Substitutions in an Antibody Fv Modelled Against a RimJ/RimL Family N-Acetyltransferase

The starting design was an antibody Fv that sat with its heavy-chain CDR3 reaching between helices and strands of the target, a RimJ/RimL family protein N-acetyltransferase from Arachidicoccus.

Target sequence: MAASIPFILVPFGQGDYADFRLLTQSDRVMEMITGSALSEAESKVHFEKVLQQNSIAPGFGNFKIINEQNQEFIGLAKLVLETADDKEVEIGFMLTESYQGKGIATEATRRLLETAGAQKTLTRVKAILDPQNKASRKILVGAGFVSEFVGEIDGLPGEVMSLLL

Starting design: VH: QVQLVQSGAEVKKPGSSVKVSCKASGGTFSRSYVSWVRQAPGQGLEWMGGINFLYGKTNYAQKFQGRVTITADESTSTAYMELSSLRSEDTAVYYCARKYGRFFDSIFWGQGTLVTVSS VL: DIQMTQSPSSLSASVGDRVTITCRASQSVLSILNWYQQKPGKAPKLLIYAASSLQSGVPSRFSGSGSGTDFTLTISSLQPEDFATYYCQQTFSTPYTFGQGTKVEIK

Binder residues are marked HC (heavy chain) or LC (light chain) and numbered sequentially along each chain; unmarked residues belong to the target. In CDR3, HC Phe103 lay against Leu76, Lys78 and Met94, and HC Phe104 against Phe20, Met30 and His46. HC Lys99 and HC Arg102 formed salt bridges with Asp154, in a loop that the light chain also contacted.

All structures and outcomes here were computed by prediction, and none was measured. Each mutant was built on the baseline, the best design up to that point, and compared with it.

The first mutant combined HC G27P and HC R31Q in CDR1, and the model predicted a weaker interface. HC Gly27 had only grazed Glu42, whereas HC Arg31 had packed against Met32, Thr34 and Gly35 and formed a salt bridge with Asp130. The mutant could not be placed reliably. Glutamine lacks the charge for that bridge and proline restricts the backbone, so either might have been responsible.

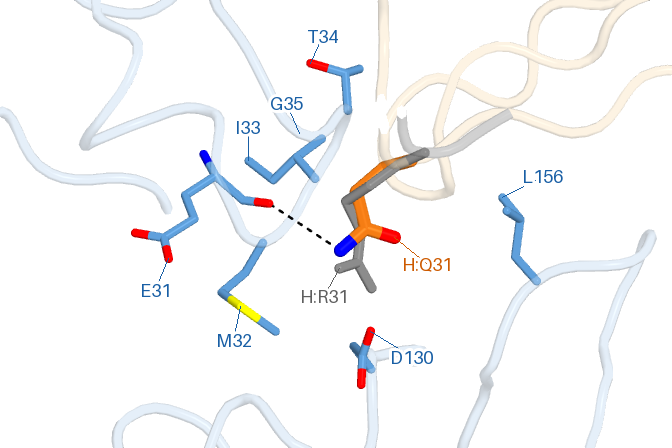
HC R31Q near Thr34, Gly35 and Asp130, with the old side chain gray, the new one orange and target residues blue. In every panel, a dashed line is a polar contact in that particular model; only those that persist from model to model count as bonds in the text.

Between the baseline and a mutant carrying HC G27S, HC T28V and HC R31Y, neither was clearly the better predicted binder. HC Tyr31 replaced the salt bridge with a hydrogen bond to Asp130 and reached Leu156 and Pro157. HC Ser27 gained a hydrogen bond to Glu42, while HC Val28 lost one to Ser36. A positive charge at HC position 31 thus seemed dispensable when other contacts compensated. The baseline was retained.

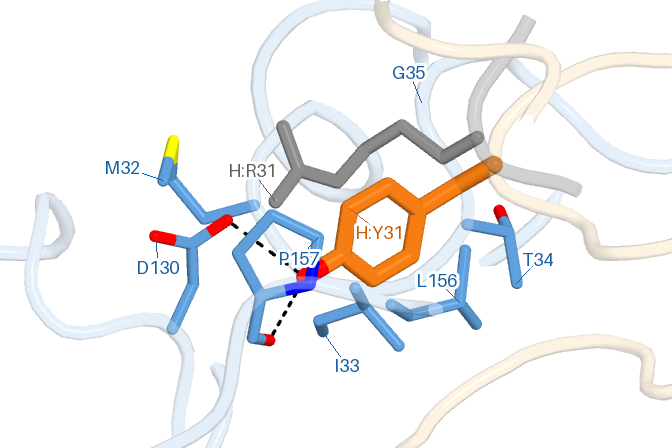
HC R31Y with Thr34, Asp130, Leu156 and Pro157.

Next to the baseline, a mutant with HC T28S, HC S30G, HC Y100L and LC Y96W was predicted to bind far worse. HC Tyr100 had hydrogen-bonded to Glu42, HC Thr28 to Ser36, and LC Tyr96 to the backbone of Gly155; HC Ser30 had made only glancing contact. No dependable pose emerged, so the loss could not be traced to any one substitution.

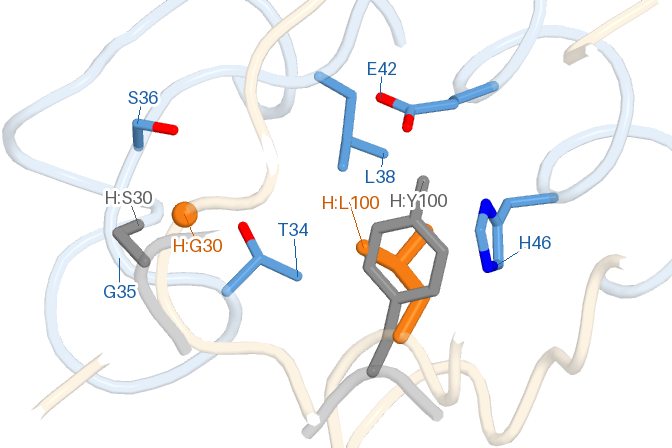
HC Y100L and HC S30G near Thr34, Ser36, Leu38 and Glu42.

HC Y33R with HC L54T yielded a binder expected to grip the target less firmly. HC Tyr33 had rested on Gly155 and Leu156. The arginine made a salt bridge with Asp154 but no longer touched Leu156, while HC Thr54, like the leucine before it, packed on Pro157. Another charge near an already paired aspartate may have been a poor exchange for nonpolar contact.

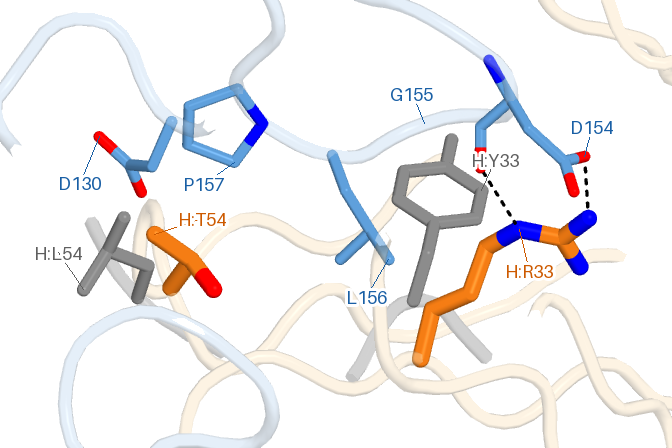
HC Y33R and HC L54T beside Asp154, Gly155, Leu156 and Pro157.

The predicted effect of HC R31I, HC Y55F and HC Y100Q on binding was strongly negative. Isoleucine could not pair with Asp130, and glutamine removed the ring that had lain against Thr34 and Leu38. HC Tyr55, which had packed on Pro157, lost only its hydroxyl. The mutant's placement was too uncertain to reveal which change mattered.

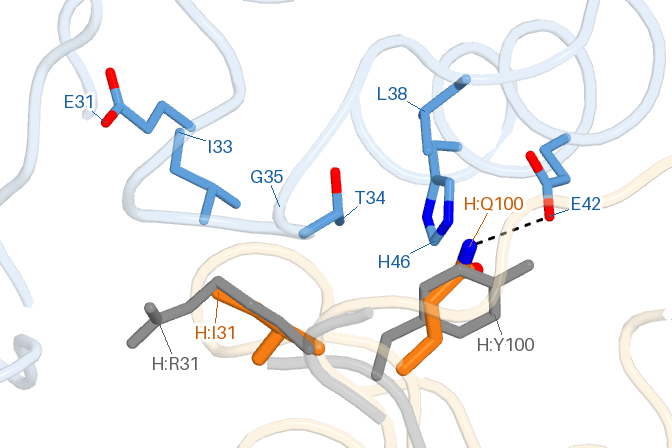
HC R31I and HC Y100Q near Thr34, Gly35, Leu38 and Glu42.

Against the baseline, a mutant with HC Y100L, HC R102H, LC T91S and LC F92M was stronger in the prediction. HC His102 gave up the salt bridge to Asp154 but kept Ile128 and Ile153, added Leu156, and hydrogen-bonded to the backbone of Pro157. A compact ring with polar nitrogens plausibly suited this largely nonpolar site. HC Leu100 retained only Thr34, while LC Ser91 and LC Met92 preserved contacts with Asp154 and Phe149, respectively. HC Y100L, earlier part of a much weaker mutant, was evidently tolerable in this company. All four substitutions entered the baseline.

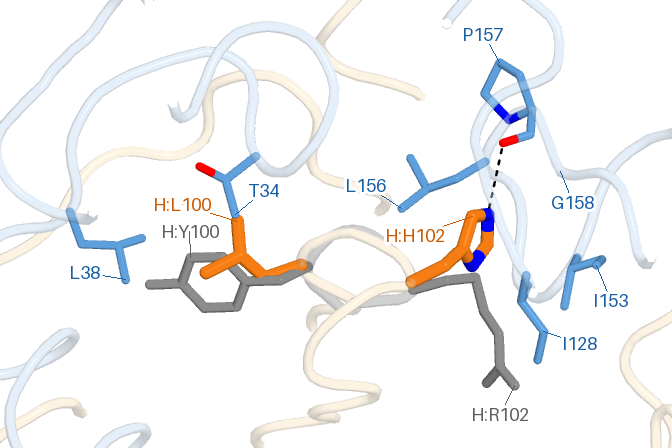
HC R102H and HC Y100L with Thr34, Ile128, Ile153, Leu156 and Pro157.

For HC L54I with LC L30R, the model predicted a stronger interface. HC Leu54 had no consistent contact in the current baseline, whereas the isoleucine packed on Pro157. LC Arg30 kept the leucine's contact with Phe149, as arginine's long aliphatic stem allows. HC Ser106 and HC Phe108 also reached His46, although HC Lys57 lost its salt bridge with Glu152. The gain could not be assigned to either substitution alone, and both were carried forward.

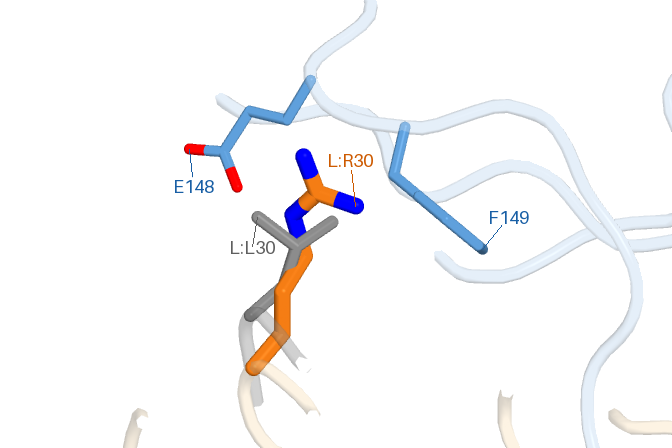
LC L30R beside Glu148 and Phe149.

Of the baseline and a mutant bearing HC S32K and HC F103L, the baseline was by far the better predicted binder. HC Phe103 had covered Ile33, Leu76, Lys78, Gly92, Phe93 and Met94; leucine reached only Ile33, Lys78 and Met94, suggesting that it was too small for this surface. HC Lys32 made hydrogen bonds to Thr34 and Ser36 that the serine had not, but HC Arg31 lost its salt bridge with Asp130.

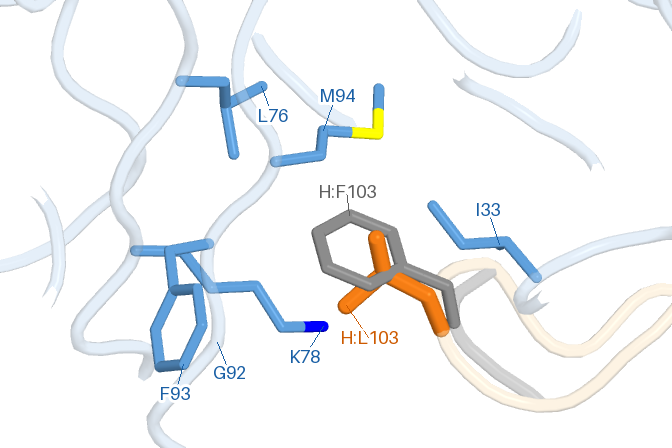
HC F103L with Ile33, Leu76, Lys78, Gly92, Phe93 and Met94.

Compared with the baseline, a mutant with HC H102R and LC M92F was predicted to bind worse. Both substitutions restored starting residues. HC Arg102 made backbone hydrogen bonds with Ile33 and Ile153, but lost the histidine's packing on Ile128 and Ile153 and its bond to Pro157. LC position 92 contacted Phe149 either way. The contacts therefore pointed to the histidine as the more useful residue, although the two were not tested separately.

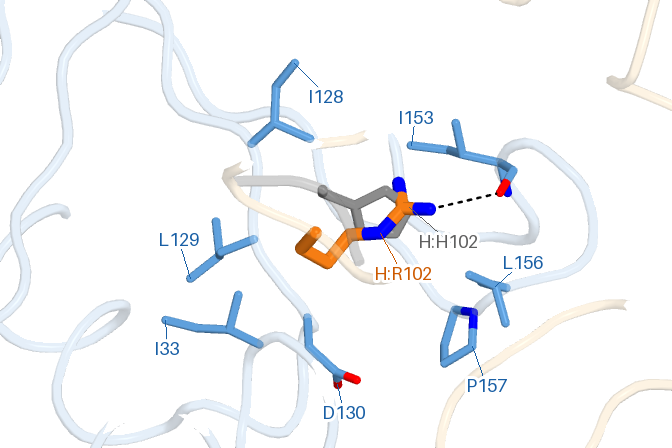
HC H102R among Ile33, Ile128, Ile153, Leu156 and Pro157.

HC G26T, HC Y33V, HC F104N and HC F108E together gave a binder expected to hold the target much less firmly. HC Phe104 had packed on Phe20, His46 and Met94; the asparagine left them and hydrogen-bonded to Glu90. HC Glu108 lost the phenylalanine's contact with His46, and HC His102 lost Ile128 and Ile153. HC Val33 kept the tyrosine's partners, and HC Thr26 picked up Ala41. Exchanging aromatic rings for polar groups was the likeliest cause.

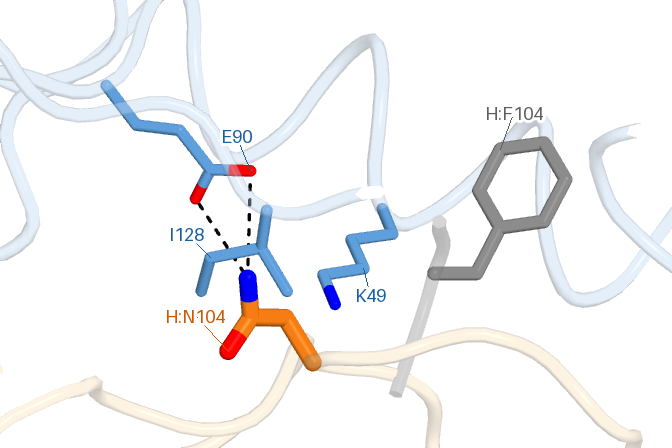
HC F104N with Lys49, Glu90 and Ile128, the old binder laid onto the new pose.

The computed effect of HC D105P with HC I107F on binding was positive. HC Asp105 had sat close to Asp154, where like charges would repel. Proline removed that charge and only brushed His46, while HC Phe107 packed on Asp154, which the isoleucine had scarcely reached. LC Arg30 also formed a salt bridge with Glu148. Charge relief and added packing may have outweighed the lost hydrogen bonds to Ser36, Lys49 and Lys78. This mutant became the baseline.

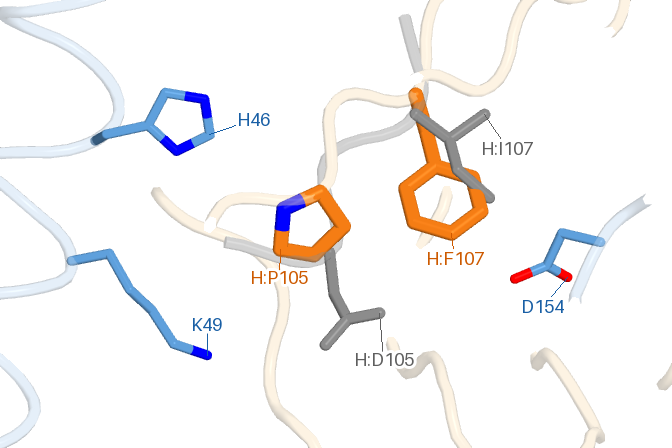
HC D105P and HC I107F near His46, Lys49 and Asp154.

Set against the baseline, HC Y33K with LC S56L came out weaker in the model. HC Lys33 still packed on Gly155 and Leu156. LC Leu56 traded the serine's hydrogen bond to the Val45 backbone for packing on Val45, Glu48 and Lys49. CDR3 gained hydrogen bonds elsewhere, so the contacts offered no clear explanation.

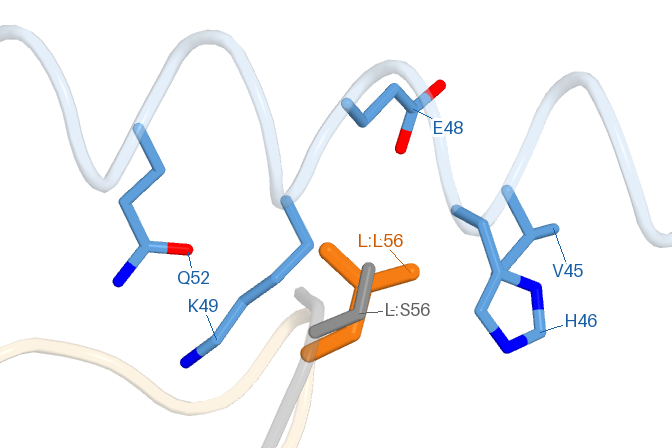
LC S56L beside Val45, Glu48 and Lys49.

The model predicted that HC G101A with HC F103N would weaken the interface. HC Ala101 packed on Ile33, which the glycine had only skimmed. HC Asn103, however, lost all of the phenylalanine's packing and made just a backbone hydrogen bond to Lys78. As with leucine, the result was consistent with a need for a large ring at this position.

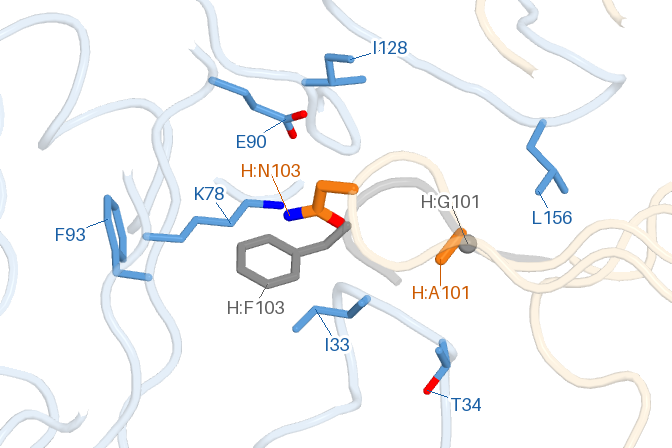
HC F103N and HC G101A with Ile33, Lys78, Phe93 and Leu156.

Between the baseline and a mutant with HC R98K, LC L54Q and LC T94S, the better predicted binder was the mutant. LC Gln54 kept the leucine's backbone hydrogen bond to Lys49, lost the one to Glu82, and added a bond to Gln52, a natural partner for an amide. HC Ser106 gained a hydrogen bond to His46. HC Lys98 lost the arginine's salt bridge with Glu42, which was apparently expendable, and LC Ser94 stayed at the fringe of Glu152. All three substitutions were kept.

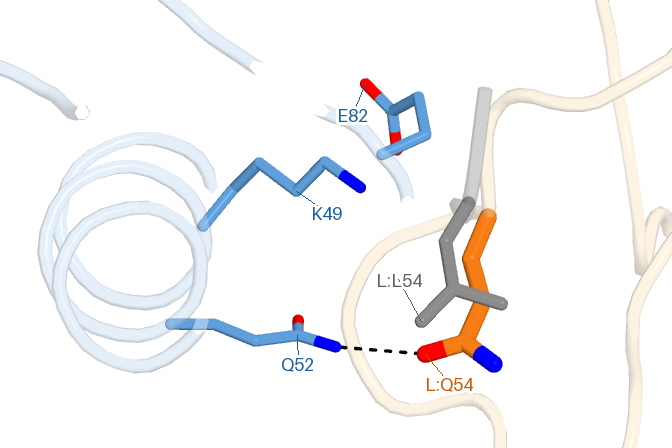
LC L54Q with Lys49, Gln52 and Glu82.

Relative to the baseline, a mutant with HC Y55T, HC F103L, LC N34D and LC S52F was predicted to bind far worse. Leucine at HC position 103 again missed Leu76, Gly92 and Phe93. LC Asp34 replaced a hydrogen bond to Asp154 with a like charge, and HC Thr55 lost Pro157. LC Phe52 gained packing on Glu82, but the other changes each offered a plausible reason for the decline.

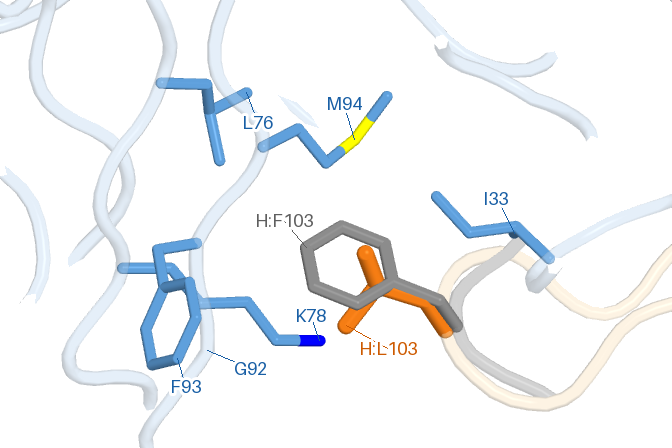
HC F103L against Ile33, Leu76, Lys78, Gly92, Phe93 and Met94.

The best design overall carried HC L54I, R98K, Y100L, R102H, D105P and I107F, with LC L30R, L54Q, T91S, F92M and T94S. It was predicted to bind far better than the starting design, and its interface was modelled with confidence.

Final design: VH: QVQLVQSGAEVKKPGSSVKVSCKASGGTFSRSYVSWVRQAPGQGLEWMGGINFIYGKTNYAQKFQGRVTITADESTSTAYMELSSLRSEDTAVYYCAKKLGHFFPSFFWGQGTLVTVSS VL: DIQMTQSPSSLSASVGDRVTITCRASQSVRSILNWYQQKPGKAPKLLIYAASSQQSGVPSRFSGSGSGTDFTLTISSLQPEDFATYYCQQSMSSPYTFGQGTKVEIK

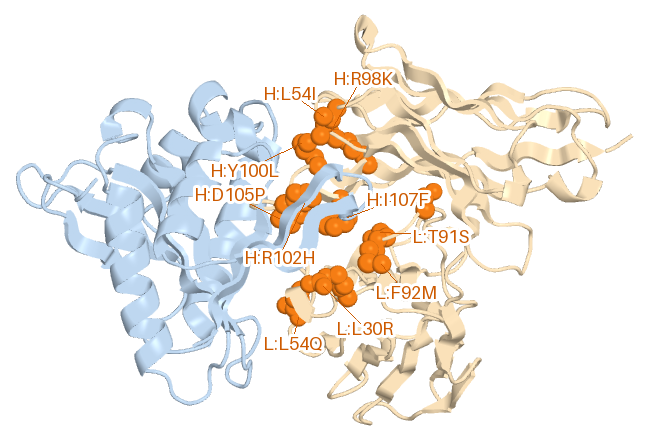
The final complex, with the target pale blue, the binder pale orange and side chains that differ from the start shown as orange spheres.

For this target, the predictions favored an aromatic core in CDR3: HC Phe103 over Leu76, Lys78, Gly92, Phe93 and Met94, HC Phe104 against Phe20, Met30, His46 and Met94, and the compact HC His102 among Ile128, Ile153 and Leu156. Around Asp154 they favored the positive HC Lys99, hydrogen bonds from LC Asn34 and LC Ser91, and packing from HC Phe107. At the edges, the favored design placed HC Tyr33 on Gly155 and Leu156, HC Ile54 and HC Tyr55 on Pro157, and LC Gln54 beside Gln52. HC Arg31 and LC Arg30 paired with Asp130 and Glu148, though tyrosine appeared workable at the former position. Because substitutions were always tested in groups, these preferences remained inferences. The predictions argued against smaller or polar residues at HC positions 103 and 104, acidic residues near Asp154, and giving up HC Tyr33 or core packing for an extra polar contact.